Mutations in an antibody Fv modelled against a DUF7678 domain-containing protein

The target is a DUF7678 domain-containing protein from unclassified Neglectibacter.

Target sequence: MCRGWFKGTIGKYSYSAKVYDTPSRFGINHGRVSKLAIYDEDKRRREGWEAACIVNYDRGWDVRPKDKEAKDVLKSLLPE

Starting antibody, with heavy chain (HC) and light chain (LC) each numbered sequentially: VH: EVQLQESGAELMKPGASVKISCKATGYTDDDNIFEWIKQRPGHSLEWIGEINASNGKIYYNEKVKGKVTFTADASSNTAYMQLSSLTSEDSAVYYCARYIEDIEYWGQGTTLTVSS VL: DIELTQSPATLSVTPGDSVSLSCRASQSIRNFLHWYQQKSHESPRLLIKYANQLLSGIPSRFSGSGSGTDFTLSINSVETEDFGVYFCQQVYDIPLTFGGGTKLDIK

Computed backbone of the complex, before any changes:
């Protein structure tokens, strides 16, 4: 529903997302989420931002989720 | 209000290169995509490709690979398209358009004539 | 590449007639389909986005319908200012592609 930037946490993960008003070809799965970054905060404190990034989407994939946990976190952030 | 201003008409000889510009004013966003479209007289529109001036990502239509080079200057909000090794098949009107959630804003078109 | 086939290529009508223009995609594009009007020596003008959403300032006699592969632009009671060429465009995947156009001519 709402467009704009959204930030928050899920367990040890932090995220930021940009959401369009309408679905577009730039959205994840042609949806409304056009940008998404997810970080493992435990890893970020030890190894920095680059190592902590488990998902990065910026109108296209830069970092795809690599394992089931990353995929589950991603799925929990996408609107139905 | 977004406005797109393209550079002026060009008359070129075969084998030359040309650089067309598209300056956007009236809008700022972290998604700064410029689309380029070709239209030969009496023909449909052909998507050439796009450049994201904010993150540098470029996509070309495979049909124009090797013919076209995109660049952009984020500070002046201007995109450029260079066409090389011009032939008569490159004679067309070239449009830029700005993509912001949907494609809404078009430049006035740049007419390129390649004449032997 | 997603191919768009427009029909008919030319449509000759008298002002006051109602018309439908067809656009068919080679694969499903959901509702990611735009309609443009282009008059001689002008940039395309966006009429309808996402299959059926009429842009502000476009007369209500224009409407769009369809999803998936089959799309229709309808003009109820054509006016003299409506003559020109109409293009559909898919915005589902790159390369973005346009239909070949339907020329709307006065009879």
């Amino acid at each position: 529903m709402c467009r704009g930037w959204f930030k928050g946490t899920i367990g040890k993960y932090s995220y930021s997302a940009k959401v369009y008003d309408t679905p577009s070809r730039f959205g994840i799965n042609h949806g409304r989420v056009s940008k998404l970054a997810i970080y493992d905060e435990d890893k970020r404190r030890r190894e920095g931002w680059e190592a902590a990034c488990i998902v990065n989407y910026d109108r296209g994939w830069d970092v795809r989720p690599k394992d089931k946990e990353a995929k589950d976190v991603l799925k929990s952030l996408l609107p139905e | 209000e977004v406005q797109l201003q393209e550079s002026g008409a060009e008359l070129m000889k075969p084998g030359a290169s040309v650089k067309i510009s598209c300056k956007a004013t009236g809008y700022t966003d972290d998604d700064n995509i410029f689309e380029w479209i070709k239209q030969r007289p009496g023909h449909s529109l052909e998507w050439i490709g796009e450049i994201n001036a904010s993150n540098g990502k470029i996509y070309y239509n495979e049909k124009v690979k090797g013919k076209v080079t995109f660049t952009a200057d984020a500070s002046s909000n201007t995109a450029y398209m260079q066409l090389s090794s011009l032939t008569s098949e490159d004679s067309a009107v070239y449009y830029c358009a700005r993509y912001i959630e949907d494609i809404e804003y078009w430049g006035q078109g740049t007419t390129l004539t390649v004449s032997s | 590449d997603i191919e768009l086939t427009q029909s008919p290529a030319t449509l000759s009508v008298t002002p006051g007639d109602s018309v439908s223009l067809s656009c068919r995609a080679s694969q499903s594009i959901r509702n990611f389909l735009h309609w443009y009007q282009q008059k001689s020596h002008e940039s395309p003008r966006l009429l309808i986005k996402y299959a059926n959403q009429l842009l502000s300032g476009i007369p209500s006699r224009f409407s769009g319908s369809g999803s998936g592969t089959d799309f229709t632009l309808s003009i109820n009671s054509v006016e003299t200012e409506d003559f020109g060429v109409y293009f559909c465009q898919q915005v589902y995947d790159i390369p973005l592609t346009f239909g070949g156009g339907t020329k709307l001519d006065i009879k």

All structures and binding effects described here are computed, and none has been measured.

The first variant has serine in place of LC Arg30, which hydrogen-bonds to the backbone of target His30. It ranks worse than the starting design, which remains the running best. Its binding geometry is uncertain, so loss of that bond is only a possible cause.

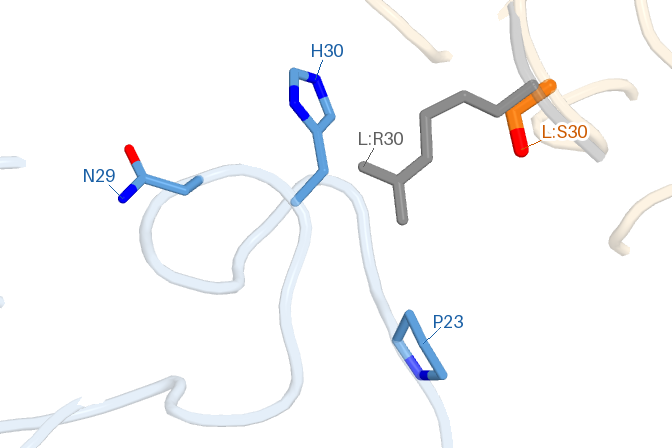
Serine (orange) in place of LC Arg30 (gray), with target Pro23, Asn29 and His30 (blue). Here and below, any dashes link polar atoms that lie close in one sampled model; the text goes by what most predictions agree on, which may be fewer bonds.

The next variant combines leucine in place of HC Asp31 with glycine in place of LC Tyr50. The aspartate forms salt bridges with target Lys18 and Lys35 and contacts target Tyr20 and Arg59; the tyrosine hydrogen-bonds to the backbone of target Pro23. The pair is predicted to bind worse. No reliable structure emerges, but neither replacement can keep the polar side-chain contacts.

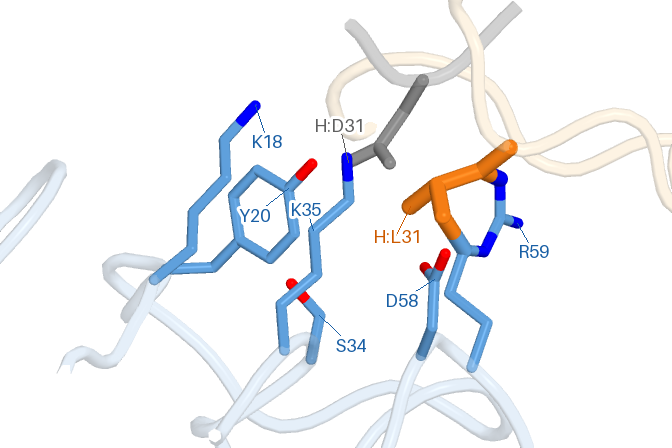
Leucine in place of HC Asp31, with target Lys18, Tyr20, Lys35 and Arg59.

Serine in place of HC Asp29, serine in place of HC Asn32 and valine in place of LC Ile29 come together. Only the aspartate has a steady target contact, a salt bridge to Lys18. The calculation disfavors the variant and cannot place it confidently. Lost charge may contribute, although the mutations cannot be separated.

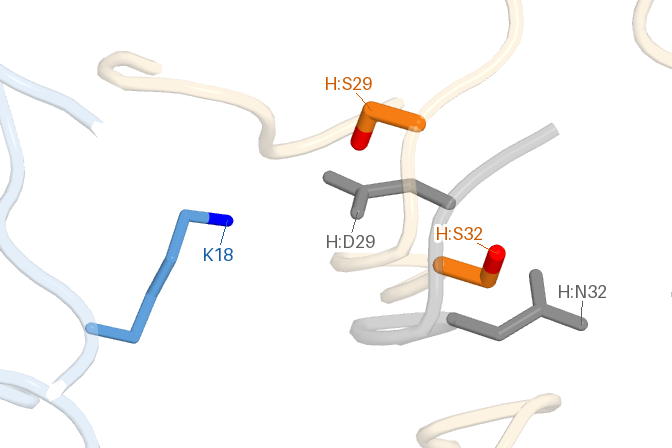
Serines in place of HC Asp29 and Asn32, with target Lys18.

Another variant carries tyrosine in place of HC Phe34, histidine in place of HC Asn52 and histidine in place of LC Tyr92. Only LC Tyr92 steadily touches the target, holding His30 through packing and a backbone hydrogen bond. The variant ranks better and becomes the running best. LC His92 keeps both interactions, HC His52 rests against target Phe26, and HC Ser54 gains a hydrogen bond to target Arg59, while HC Asp30 loses its bridge to target Lys18. The added contacts may explain the gain, but no single mutation can be credited.

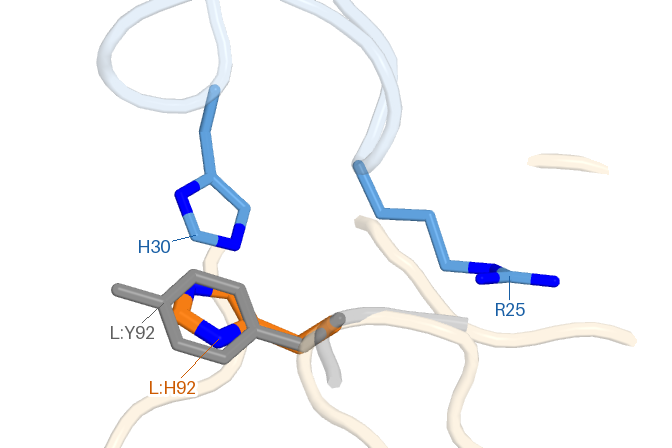
Histidine in place of LC Tyr92, with target Arg25 and His30.

Next come arginine in place of LC Phe32, asparagine in place of LC Tyr50 and glutamine in place of LC Asp93. The phenylalanine lies against target Pro23, Ser24, Arg25 and His30, a patch the other two only graze. This variant scores far below the running best. Its placement is unresolved; losing two rings and adding positive charge near target Arg25 are plausible causes.

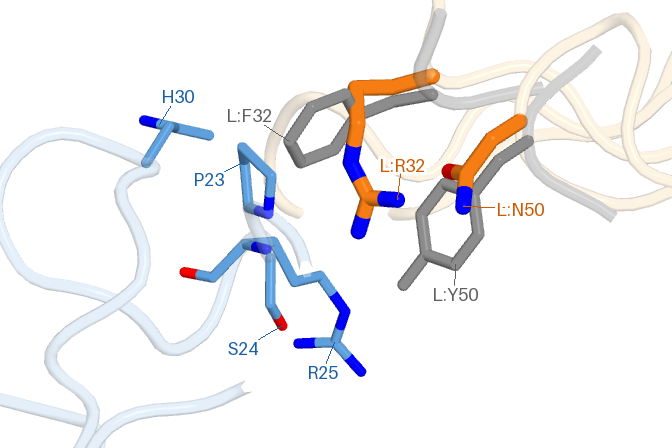
Arginine and asparagine in place of LC Phe32 and Tyr50, overlaid on the earlier pose with target Pro23, Ser24, Arg25 and His30.

Leucine in place of LC Phe32 alters the same packing residue alone. The variant is predicted to bind worse. Leucine still reaches target His30 but leaves Pro23, Ser24 and Arg25, suggesting that this surface needs the breadth of a flat ring as well as hydrophobicity.

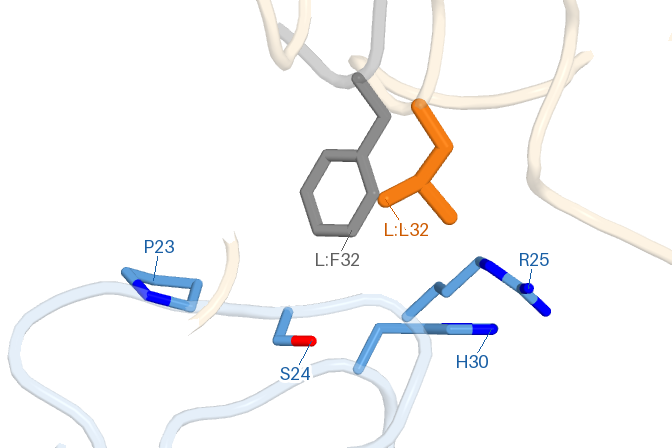
Leucine in place of LC Phe32, with target Pro23, Ser24, Arg25 and His30.

Arginine in place of HC Tyr59 changes a residue that just brushes target Arg59 and Gly60. The calculation favors it, and it is carried forward. The arginine's own contact is equally faint and does not explain the gain. The effect may be indirect: HC Glu101 gains a salt bridge to target Arg3, and both HC Glu101 and Asp102 settle against target Tyr20.

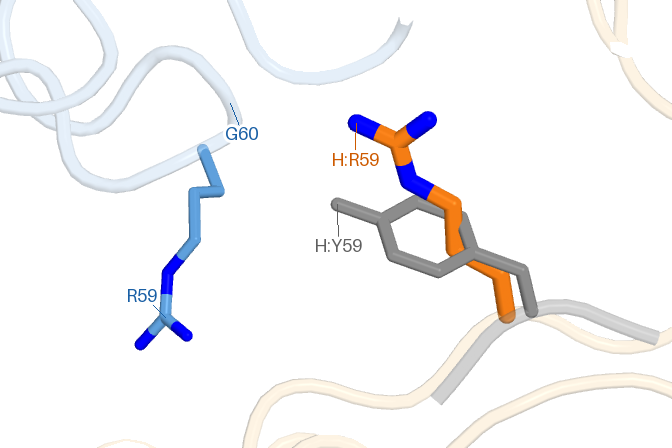
Arginine in place of HC Tyr59, with target Arg59 and Gly60.

Tyrosine in place of HC Asn32 is paired with asparagine in place of LC Gln53. HC Asn32 lightly touches target Arg59, and the glutamine hydrogen-bonds to target Thr22. The pair ranks worse. Tyrosine adds no firm contact, and asparagine, probably too short, loses the bond. HC Glu101 and Asp102 also lose contacts.

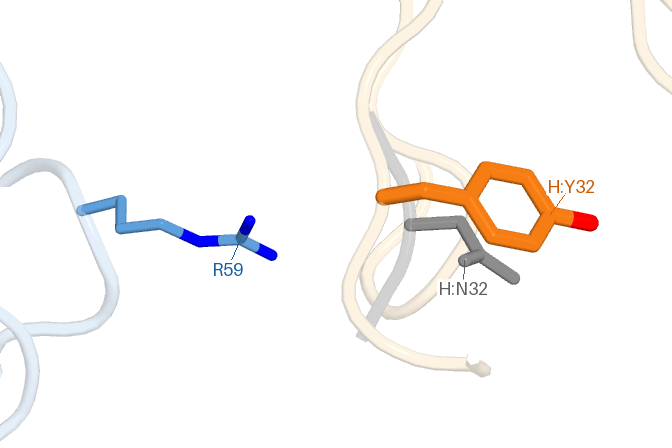
Tyrosine in place of HC Asn32, with target Arg59.

The following variant has histidine in place of LC Tyr50 and proline in place of LC His92. The tyrosine now hydrogen-bonds to target Ser24 and the Arg25 backbone, while LC His92 packs against and bonds to target His30. Predicted binding is far worse, with no dependable structure. Histidine may lack the necessary reach, and proline may distort the backbone that holds target His30.

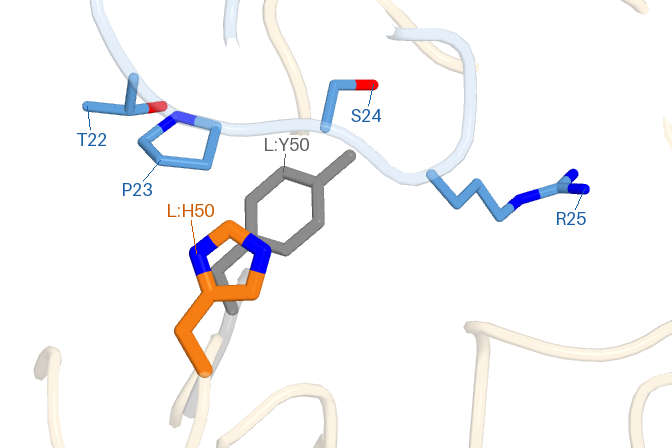
Histidine in place of LC Tyr50, with target Thr22, Pro23, Ser24 and Arg25.

Aspartate in place of HC Asn32 puts a charge on a residue that grazes target Arg59. It scores below the running best. A salt bridge to that arginine forms, but HC His52, Glu101 and Asp102 lose contacts with target Arg59, Lys18 and Tyr20, respectively. In this setting, those losses appear to outweigh the new bridge.

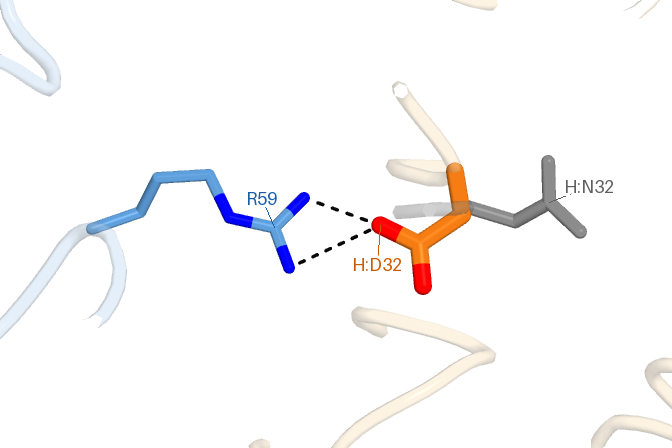
Aspartate in place of HC Asn32, with target Arg59.

Aspartate in place of HC Asn32 then recurs with arginine in place of HC Lys57, which pairs with target Asp62 and bonds to the backbone of target Asp58 and Gly60. This combination scores above the running best and succeeds it. The arginine keeps those interactions and adds packing against target Gly60, while HC Asp32 bridges to target Arg59 without the previous losses. Comparison with the preceding variant attributes the difference to HC Arg57, perhaps through its broader charged group.

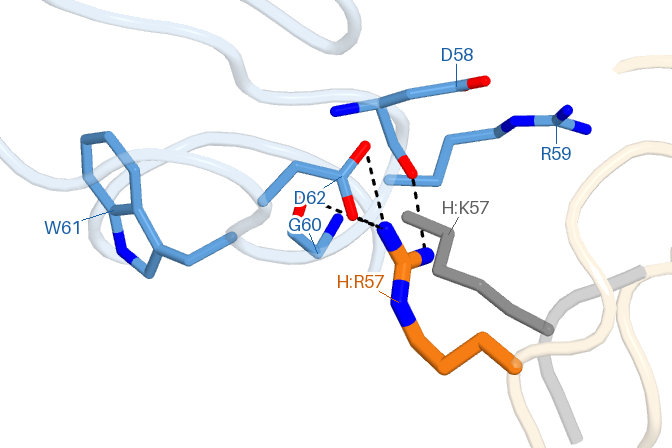
Arginine in place of HC Lys57, with target Asp58, Gly60 and Asp62.

Lysine in place of HC Arg57, the partner of target Asp58, Gly60 and Asp62, accompanies proline in place of HC Glu104, which has no steady target contact. The variant is predicted to bind better, and both mutations are retained. Lysine keeps the polar contacts, and HC Asp30 gains contacts with target Trp5 and Lys18, although HC Glu101 loses some. Only the proline distinguishes this design from the disfavored HC Asp32 single mutant, so it appears responsible. It stays off the target and may act by stiffening its loop.

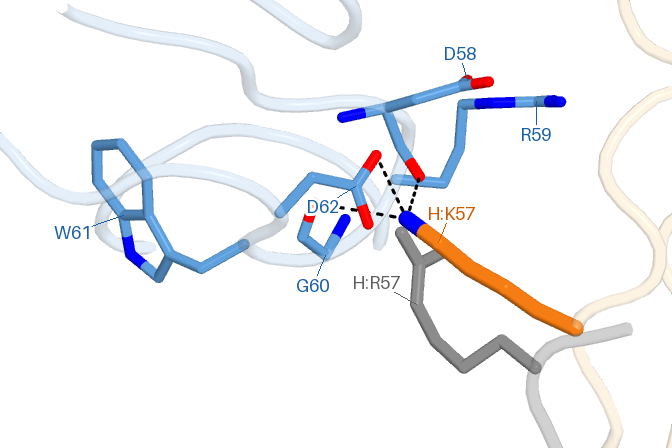
Lysine in place of HC Arg57, with target Asp58, Gly60 and Asp62.

Serine in place of LC Arg30 is tested again, with the arginine still bonded to the backbone of target His30. The variant ranks about level with the running best and is not adopted. Serine makes no steady contact, so the bond seems dispensable here, although the same mutation was disfavored in the starting design.

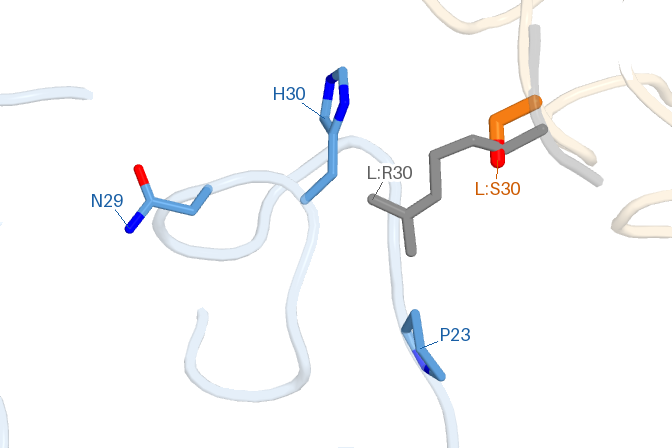
Serine in place of LC Arg30, with target Pro23, Asn29 and His30.

A further variant has aspartate in place of HC Glu50, tyrosine in place of HC Lys57 and leucine in place of LC Tyr50. The glutamate pairs with target Arg25, the lysine pairs with target Asp62, and LC Tyr50 bonds to target Ser24 and the Arg25 backbone. The calculation strongly disfavors it and yields no trustworthy geometry. A shorter acid, a lost charge and a missing hydroxyl could each contribute.

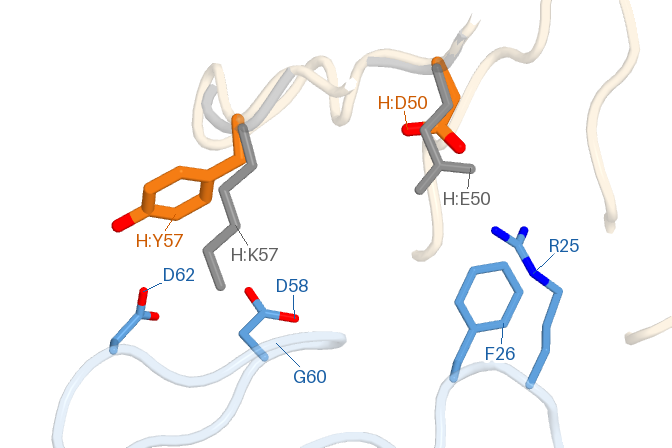
Aspartate and tyrosine in place of HC Glu50 and Lys57, overlaid on the earlier pose with target Arg25, Phe26 and Asp62.

Tryptophan in place of HC Arg59 joins leucine in place of LC Phe32. The arginine now bonds to the backbone of target Arg59, and the phenylalanine covers target Pro23 to Arg25 and His30. The variant ranks far worse. Tryptophan makes only glancing contact, leucine again holds only target His30, and HC Tyr99 loses its bond to target Arg25. The leucine probably explains part of the drop, given its effect alone.

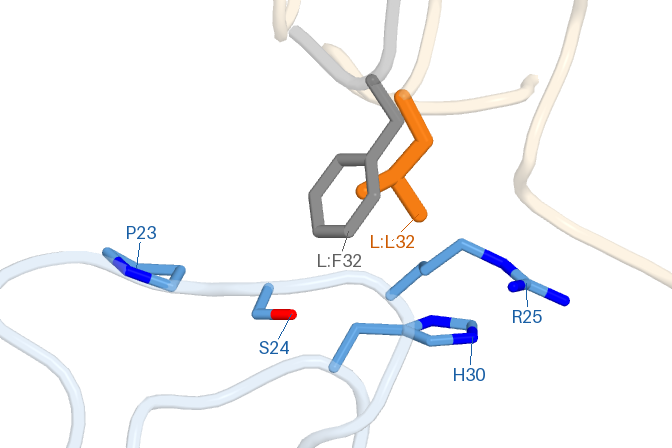
Leucine in place of LC Phe32, with target Pro23, Ser24, Arg25 and His30.

Tyrosine in place of HC Arg59 and tyrosine in place of LC His92 restore starting residues, alongside serine in place of HC Tyr99. The outgoing residues contact the target at the Arg59 backbone, at His30, and at Arg25 and Phe26, respectively. Predicted binding is worse. LC Tyr92 preserves its position's contacts, but HC Tyr59 loses the backbone bond and HC Ser99 has no steady partner, making the HC mutations the likelier causes.

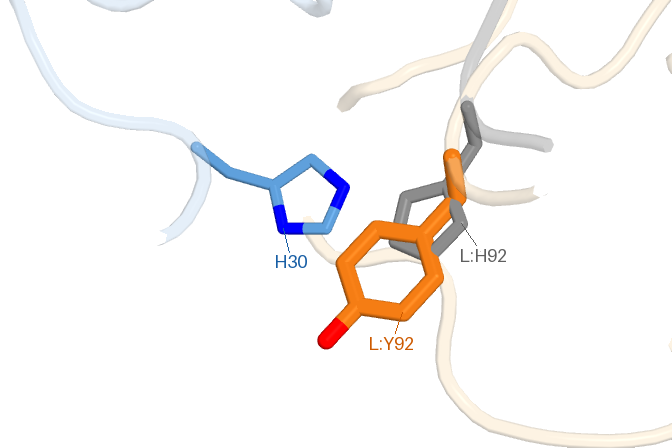
Tyrosine in place of LC His92, with target His30.

Leucine in place of HC Asp31 is combined with glutamine in place of LC Arg30. The aspartate engages target Lys18 and Tyr20, and the arginine the backbone of target His30. The variant scores far below the running best. Leucine lies against target Arg59 instead, glutamine hardly reaches target His30, and HC Asp30 loses target Trp5. Since serine at LC position 30 is tolerated in this background, the missing acid is the more probable cause.

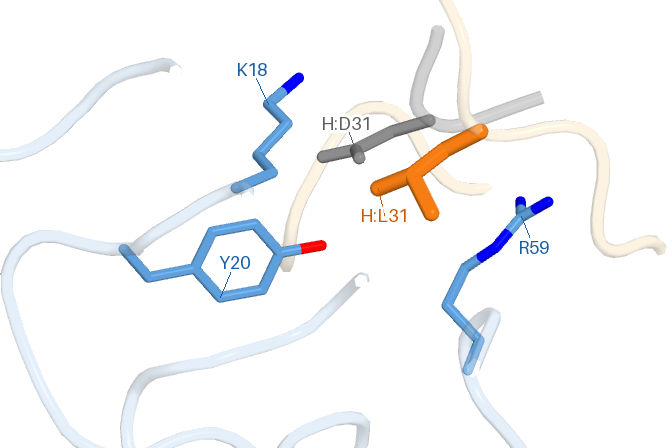
Leucine in place of HC Asp31, with target Lys18, Tyr20 and Arg59.

Isoleucine in place of LC Tyr50 comes with leucine in place of LC Val91. The tyrosine bonds to target Ser24 and the Arg25 backbone, and the valine sits against that arginine. This variant is predicted to bind far worse. Both new side chains only skim the target, and HC Tyr99 and LC Phe32 lose contacts with target Arg25, suggesting a disturbed fit around it.

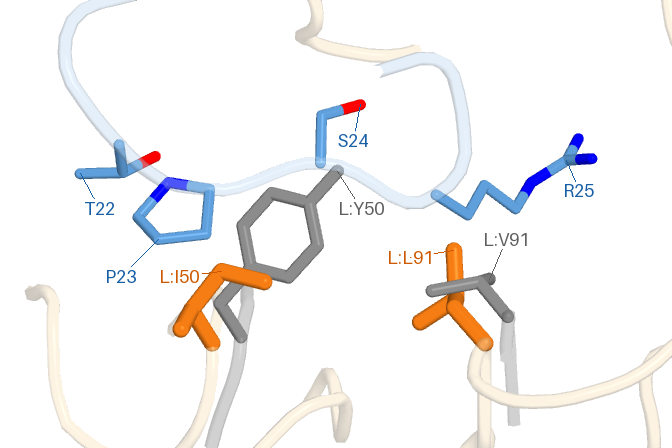
Isoleucine and leucine in place of LC Tyr50 and Val91, with target Thr22, Pro23, Ser24 and Arg25.

The best design overall is the variant that introduces HC Pro104. It also differs from the start by HC Asp32, Tyr34, His52 and Arg59 and by LC His92. It ranks far better than the starting design, and its interface is predicted with moderate confidence.

Final sequences: VH: EVQLQESGAELMKPGASVKISCKATGYTDDDDIYEWIKQRPGHSLEWIGEIHASNGKIRYNEKVKGKVTFTADASSNTAYMQLSSLTSEDSAVYYCARYIEDIPYWGQGTTLTVSS VL: DIELTQSPATLSVTPGDSVSLSCRASQSIRNFLHWYQQKSHESPRLLIKYANQLLSGIPSRFSGSGSGTDFTLSINSVETEDFGVYFCQQVHDIPLTFGGGTKLDIK

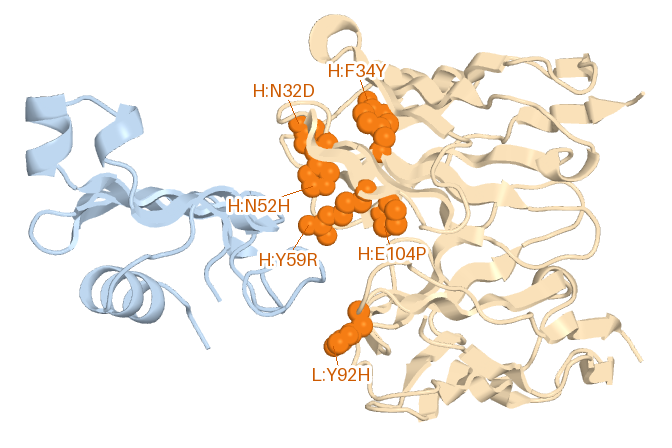
The final complex, with the target pale blue, the binder pale orange and side chains that differ from the start as orange spheres.

The predictions favor a binder that meets this target's basic residues with acids: HC Asp30 and Asp31 at target Lys18, HC Asp30 also at target Lys35, HC Glu35 and Glu50 at target Arg25, and HC Glu101 at target Arg3. HC Asp32 pairs with target Arg59 but is favored only alongside HC Arg57 or Pro104. Lysine or arginine at HC position 57 suits target Asp62 and the nearby backbone, while HC Arg59 and Pro104 appear to help at least partly indirectly.

Along the target loop from Thr22 to His30, the predictions favor rings at LC Phe32, LC Tyr50, LC position 92 and HC Tyr99, supported by a compact LC Val91 and a hydrogen-bonding LC Gln53. They disfavor aliphatic replacements for LC Phe32 or Tyr50, leucine at HC position 31 and proline at LC position 92, although among these only the effect at LC Phe32 is isolated by a single mutation.